Binder edits against a Desulfobacteraceae cold shock domain-containing protein

Target, a cold shock domain-containing protein from Desulfobacteraceae bacterium: MMKGTVDSYSEQKGFGFIKQDDGEKTFFYRTSINMSGYRTLNIGDRVRFELKASVRGPEAIEVTKI

Starting minibinder: SREEEILKKAYKIFLELMELYVNVPDNIESKEEKERAIKEFTKEFKKKIKELEKVVKKLEDKELARKLLNAAKELFEENKAALEAQ

Folding the sequences together gives this model.
């Protein structure tokens, strides 16, 4: 279980970045945002997430606004 | 290991490439501003591809090195085309 802050996000482009609390950045796809309630993310939102290995490096999944 | 450290560097550069694209504003109304944004994006992306190439050349896994560099070049073409089409 990781926590961080949304650093960037584009709904049109379908992905964004989270700055983890430890200072590292990771990317996430729009499809990995947990879709309950009002399912949008804004820069500065606090999120929890998990890391998954991917061909492009670590990817954030199960991204949930907190 | 040395191979893992090289991969970490390559992945960091790949994240920076993705970040360049996501940070171009989505709906630039001015044609002049749009052209300037695409020019700046192209300049920075190509600079990062050169950095990636230098790093992946150090990988022992040459097939992986080729795949990573090709993926970055494909990403550039796709992102540039998407920016031009908006």
């Amino acid at each position: 279980m990781m926590k961080g802050t949304v650093d960037s996000y584009s709904e049109q482009k379908g992905f964004g970045f989270i700055k983890q609390d430890d200072g590292e950045k990771t990317f996430f796809y729009r499809t990995s945002i947990n879709m309950s309630g009002y399912r949008t993310l804004n820069i500065g939102d606090r999120v929890r997430f998990e890391l998954k290995a991917s061909v492009r490096g670590p990817e954030a999944i199960e991204v949930t606004k907190i | 290991s040395r191979e893992e450290e090289i991969l970490k560097k390559a992945y960091k550069i790949f994240l920076e490439l993705m970040e360049l694209y996501v940070n171009v504003p989505d709906n630039i109304e001015s044609k002049e501003e749009k052209e300037r944004a695409i020019k700046e994006f192209t300049k920075e992306f190509k600079k990062k591809i050169k950095e990636l190439e230098k790093v992946v050349k150090k990988l022992e896994d040459k097939e992986l090195a080729r795949k990573l560099l090709n993926a970055a070049k494909e990403l550039f073409e796709e992102n540039k085309a998407a920016l031009e089409a908006q």

All structures and binding outcomes here are computed predictions, not measurements.

1. Could you help me understand how the binder edits Met18→Ala/Val22→Lys/Leu75→Glu affect recognition, with the starting design as the reference? Prediction: Recognition suffers badly. In the reference, Met18 and Val22 in helix 1 cover the target's Phe15 and Phe17, Met18 also reaches Phe27, and Leu75 in helix 3 grazes the target's Arg56. The edited binder cannot be placed reliably. Removing a large nonpolar side chain and bringing a charge to this aromatic patch may be responsible, though no edit can be singled out.

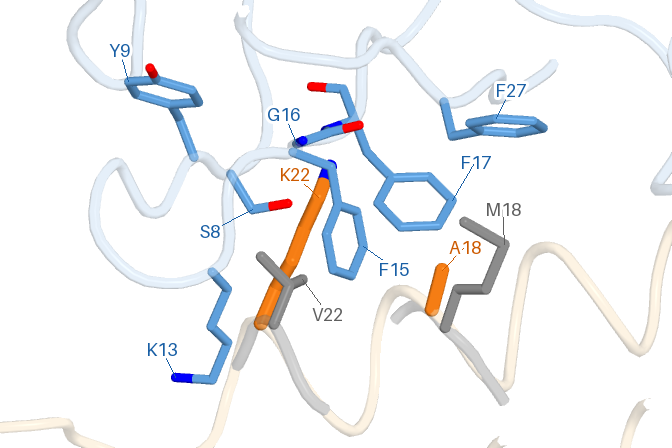
Val22→Lys and Met18→Ala, laid onto the earlier pose near target Phe15, Phe17 and Phe27, with old side chains gray, new ones orange and target residues blue. Only one of the repeated predictions is pictured each time, with dashes for its possible hydrogen bonds; the text counts only contacts that most of the models share.

2. Gain, loss or no change from Tyr11→Trp/Glu19→Tyr/Leu75→Val? Prediction: Essentially no change. In helix 1, Glu19 forms a salt bridge with the target's Lys25 but sits near the like-charged Asp7. Tyr19 hydrogen-bonds to both and still touches Phe17. Trp11 keeps the target's Arg56 but lets go of Gly57, and Val75 has no lasting contact. The pose shifts, with binder Val22 reaching target Tyr9 and binder Met18 leaving Phe27, among other changes. Gains and losses may cancel, and the reference stays.

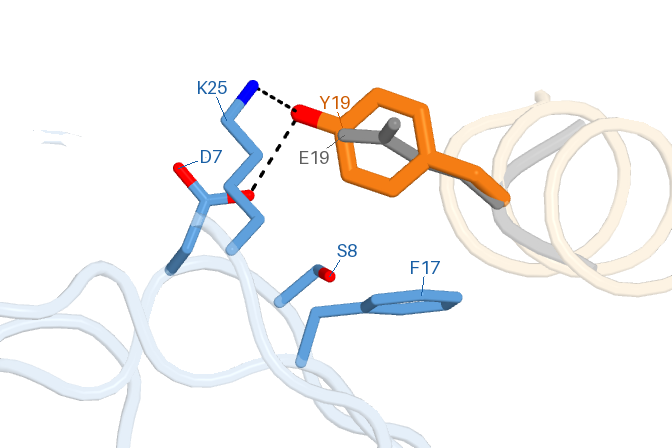
Glu19→Tyr beside target Asp7, Phe17 and Lys25.

3. Tell me plainly: does Tyr21→Gln help or harm binding? Prediction: It harms. Tyr21, in helix 1, rests against the target's Lys13 and Phe15, and with glutamine the model finds no dependable binding position. A broad ring can cover both a phenylalanine and the hydrocarbon stem of a lysine, which a smaller, polar amide probably does poorly. Tyr21 stays.

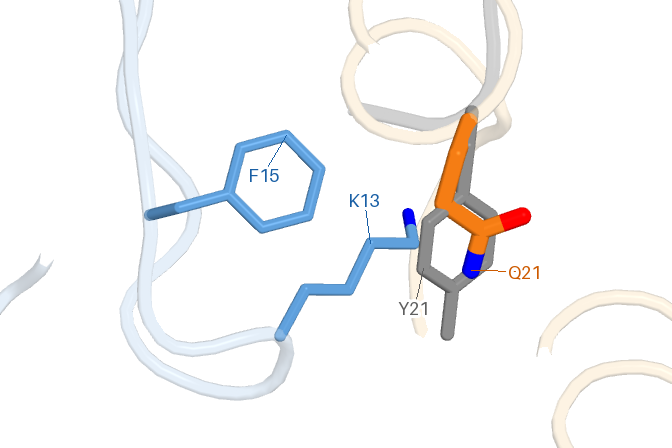
Tyr21→Gln beside target Lys13 and Phe15.

4. How would you characterise the binding outcome of Val22→Ala? Prediction: Greatly improved binding. Valine touches the target's Phe15 and Phe17, while alanine touches only Phe15. Elsewhere, binder Leu15 gains target Lys25 and Thr26, and binder Leu68 meets target Val55. Binder Glu19 no longer sits close to the like-charged Asp7, although binder Asp26 loses a hydrogen bond to Ser10. The smaller side chain plausibly lets helix 1 settle better against the target's strands. This design becomes the reference.

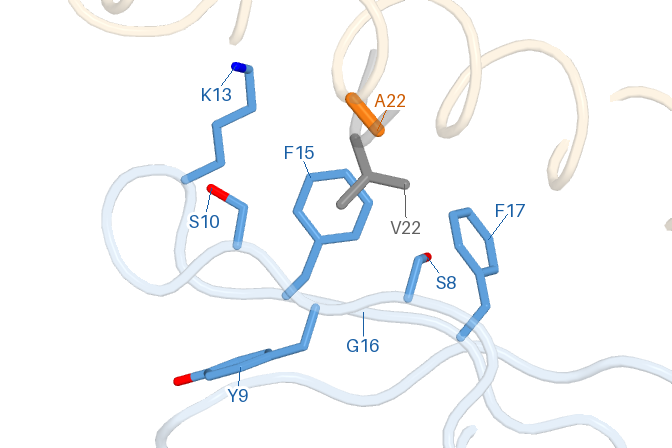
Val22→Ala beside target Lys13, Phe15 and Phe17.

5. What does Tyr11→His mean for target engagement? Prediction: Probably stronger engagement. Tyr11 lies along the target's Arg56, Gly57 and Pro58. Histidine keeps Arg56 and Gly57 and adds a hydrogen bond to the backbone of Val55. The compact, polar ring seems suited to the exposed backbone of this loop, enough to outweigh the lost contacts with Pro58, between binder Leu15 and target Thr26, and between binder Ala71 and target Val55. His11 joins Ala22 in the reference.

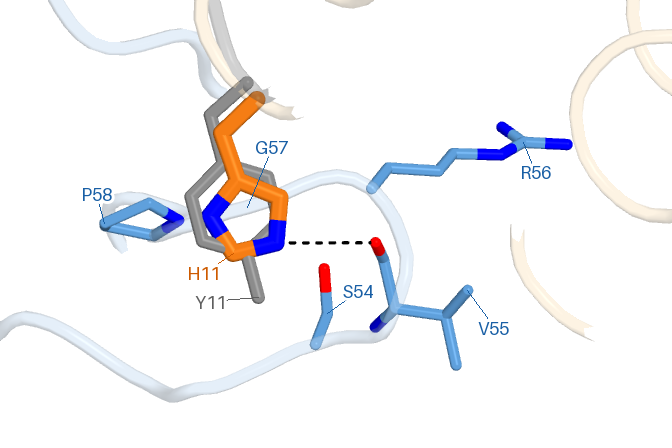
Tyr11→His beside target Val55, Arg56, Gly57 and Pro58.

6. I wonder how Asn27→Gln affects recognition of the target. Prediction: Recognition looks essentially the same. This binder loop residue only brushes the target's Gln12, before and after. Lengthening an amide at the rim of the interface creates no new interaction, so the reference keeps Asn27.

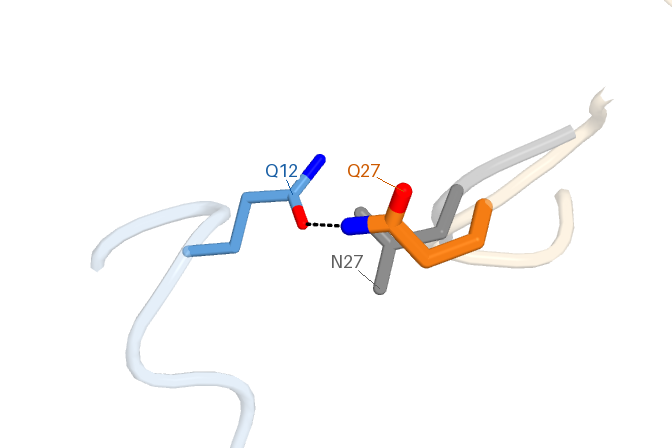
Asn27→Gln near target Gln12.

7. Is Leu68→Phe a gain, a loss or no change? Prediction: A loss. Both side chains sit against the target's Val55 from helix 3. With phenylalanine, however, binder His11 loses its hydrogen bond to the Val55 backbone, and a new one between binder Asn27 and target Gln12 does not make up the difference. The larger ring may nudge the Val55 loop out of its fit. Leu68 stays.

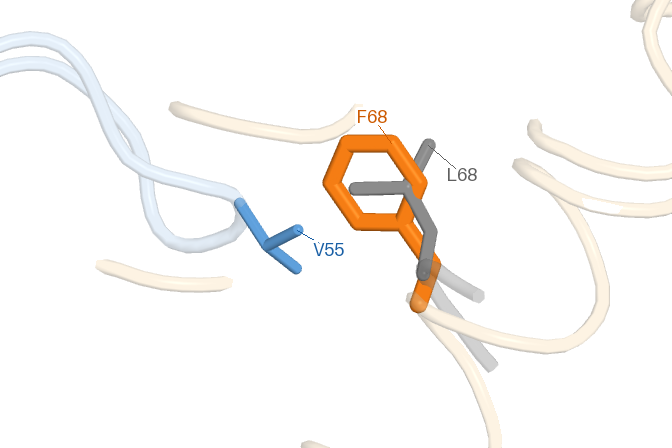
Leu68→Phe beside target Val55.

8. Plainly, does Glu78→Tyr help or harm binding? Prediction: It harms. Glu78, in helix 3, forms a salt bridge with the target's Arg56, whereas tyrosine finds no stable partner on the target. The lost charge pair is the visible change, but the cost could instead come from accommodating a bulky ring here. The reference keeps Glu78.

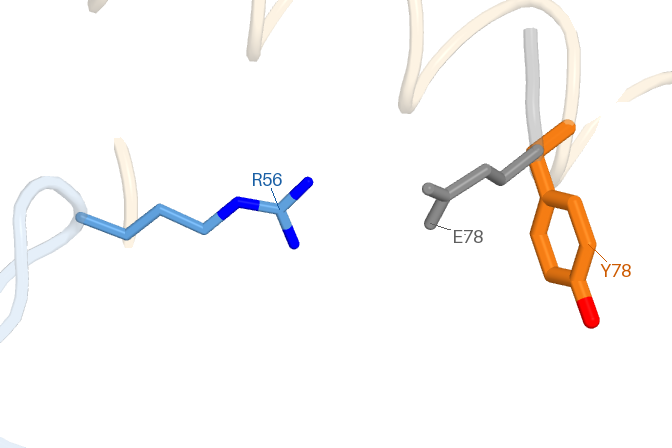
Glu78→Tyr near target Arg56.

9. Can you characterise the binding outcome of Asp26→Glu? Prediction: Effectively unchanged binding. From the loop after helix 1, either acid hydrogen-bonds to the target's Ser10, touches Gln12 and forms a salt bridge with Lys13. Glutamate also lies along Lys13, binder Tyr21 and Ala22 gain backbone hydrogen bonds to that lysine, and binder Leu75 moves against target Arg56. These additions bring no clear benefit, suggesting that either length of acid serves. Asp26 stays.

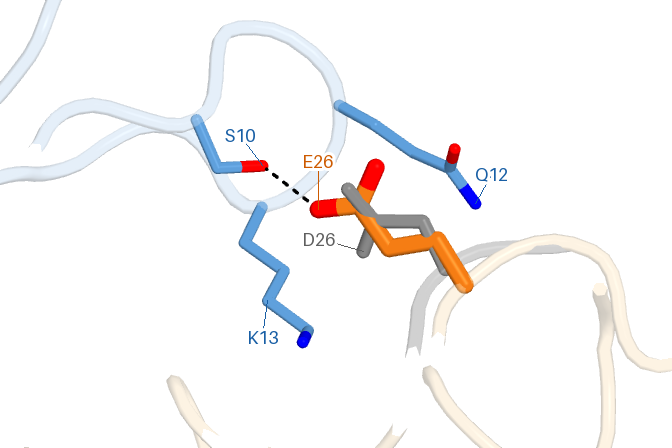
Asp26→Glu beside target Ser10, Gln12 and Lys13.

10. What is the consequence of Met18→Phe/Ala71→Ser/Leu75→Met for target engagement? Prediction: Probably stronger engagement. Phe18 keeps methionine's contacts with the target's Phe15, Phe17 and Phe27 and extends to Tyr29 and Arg56, a natural setting for another aromatic ring. In helix 3, Ala71 only skims target Val55, while Ser71 hydrogen-bonds to Arg56, including through backbone. Met75 lies against Arg56, which leucine merely grazes. Enclosing that arginine more fully may explain the gain, but the credit cannot be divided. All three edits enter the reference.

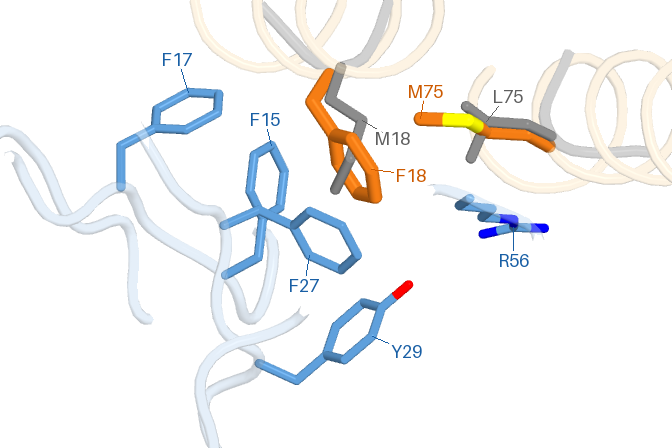
Met18→Phe and Leu75→Met beside target Phe15, Phe17, Phe27, Tyr29 and Arg56.

11. Could you help me see what Phe14→Glu does to recognition? Prediction: Recognition suffers severely. Phe14, in helix 1, lies against the target's Arg56. Glutamate still touches the arginine but forms no salt bridge with it, and the bridge from binder Glu78 disappears too. Binder Leu15 gains target Lys25 and Phe27 without rescuing the design. Arg56 seems to need an aromatic face here more than an opposite charge, and the ring may also support the binder's own fold. Phe14 stays.

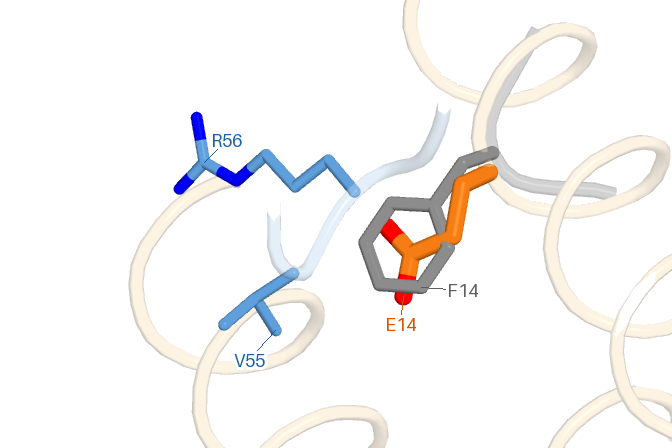
Phe14→Glu beside target Val55 and Arg56.

12. Gain, loss or no change with Phe18→Tyr/Asp26→Leu/Gln86→Leu? Prediction: A large loss. Tyr18 keeps the target's phenylalanines and hydrogen-bonds to Tyr29, but no longer lies against Tyr29 or Arg56. Leu26 touches the target's Gln12 and Lys13, yet gives up the Ser10 hydrogen bond and the Lys13 salt bridge. Leu86, at the binder's C-terminus, drops a hydrogen bond to Gln12. New backbone hydrogen bonds from binder Tyr21 and Ala22 to Lys13 do not compensate. Poorer aromatic fit and lost polar pairing are both plausible causes, and the reference stays.

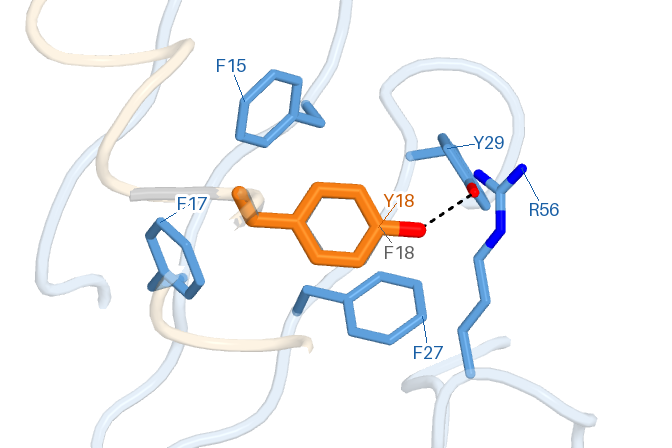
Phe18→Tyr beside target Phe15, Phe17, Phe27, Tyr29 and Arg56.

13. In plain terms, does Glu78→Ser help or harm binding? Prediction: Neither, really. Serine gives up the salt bridge with the target's Arg56 and makes no lasting contact in its place. The bridge therefore looks dispensable, at least with Ser71 and Met75 present. Tyrosine's penalty in design 8 may owe more to bulk, though that design has a different reference. Glu78 stays.

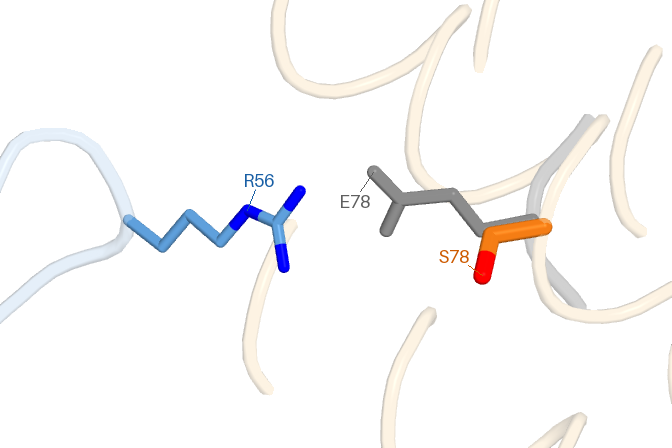
Glu78→Ser near target Arg56.

14. How would you describe the binding outcome of Gln86→Val? Prediction: About the same binding. Gln86 hydrogen-bonds to the target's Gln12, which valine only brushes. A bond from a presumably mobile chain end seems worth little, and this points toward position 18 or 26 as the trouble in design 12. The reference keeps Gln86.

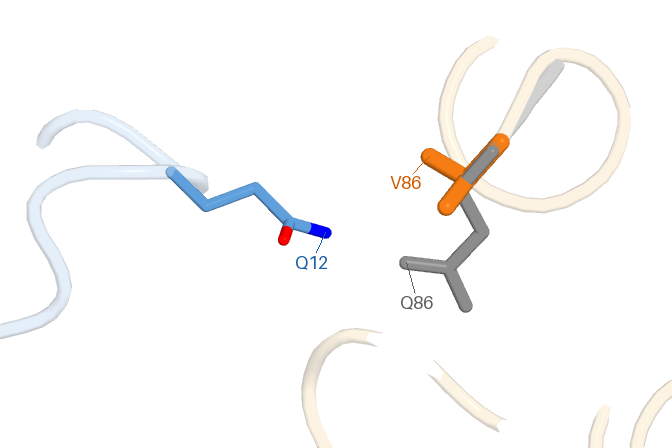
Gln86→Val near target Gln12.

15. What follows from Glu19→Phe for target engagement? Prediction: Probably weaker engagement. Phenylalanine keeps the contact with the target's Phe17 but cannot form the salt bridge with Lys25. Binder Gln86 also loses its hydrogen bond to target Gln12. The tyrosine tolerated alongside other edits in design 2 hydrogen-bonds to Lys25, so the likely problem is leaving that lysine without a polar partner. Glu19 stays.

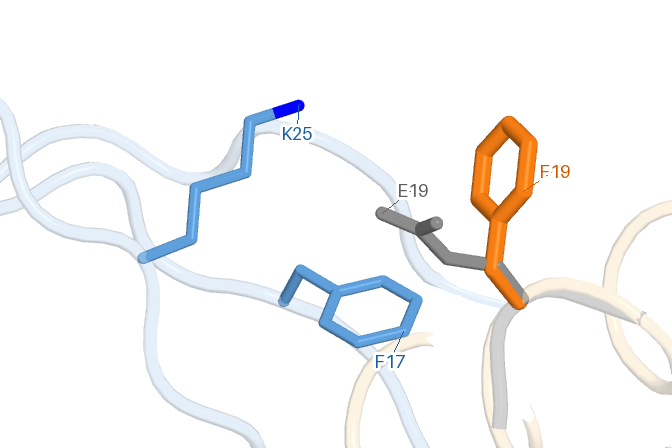
Glu19→Phe beside target Phe17 and Lys25.

16. I wonder what Glu19→Asp does to recognition of the target. Prediction: Recognition looks much the same. The shorter acid still touches the target's Phe17 and still forms the salt bridge with Lys25. Keeping that polar pairing appears to matter more than side-chain length. The reference is unchanged.

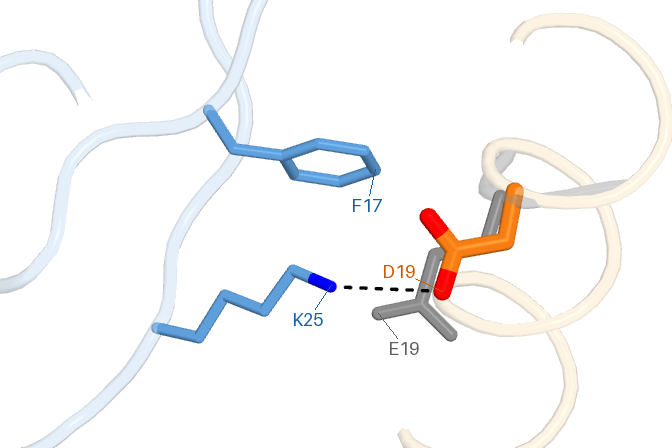
Glu19→Asp beside target Phe17 and Lys25.

The best overall is design 10, which carries Tyr11→His/Met18→Phe/Val22→Ala/Ala71→Ser/Leu75→Met. Its interface is modelled with confidence, and it is predicted to bind far better than the starting design.

Final sequence: SREEEILKKAHKIFLELFELYANVPDNIESKEEKERAIKEFTKEFKKKIKELEKVVKKLEDKELARKLLNSAKEMFEENKAALEAQ

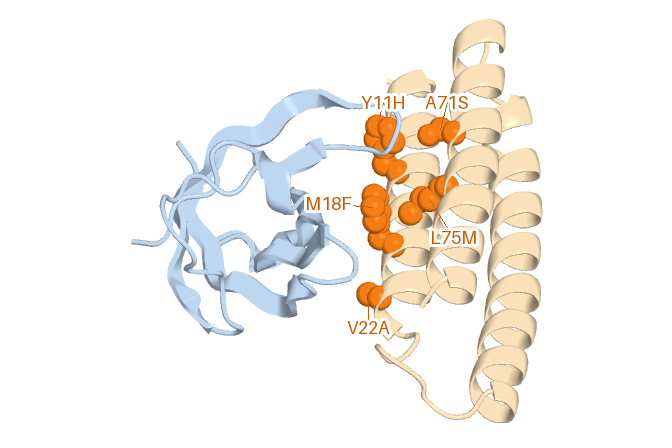
The whole final complex, with the target pale blue, the binder pale orange and side chains that differ from the start as orange spheres.

What does this target want from a binder? The predictions favor a helix laid across the target's aromatic patch of Phe15, Phe17, Phe27 and Tyr29. On the binder, that means a large nonpolar side chain at 18 (phenylalanine in the best design), a ring at 21 and a small residue at 22, where alanine gives the largest predicted gain from a single edit.

Around the target's Val55 and Arg56, they favor binder His11 bonding to the backbone, Phe14 against the arginine and Leu68 against the valine. Ser71 and Met75 complete that site, though their benefit is seen only together with Phe18. At the edges, the target's Lys25 appears to want a polar partner at binder position 19, and Lys13 pairs with an acid at 26. Aspartate or glutamate serves at either position. Binder positions 27 and 86 tolerate the single edits tried, and 78 accepts serine.

The predictions argue against glutamate at binder position 14, glutamine at 21, phenylalanine at 19 or 68, and tyrosine at 78. They also disfavor Met18→Ala/Val22→Lys/Leu75→Glu and Phe18→Tyr/Asp26→Leu/Gln86→Leu as combinations, without settling which edit in each is to blame.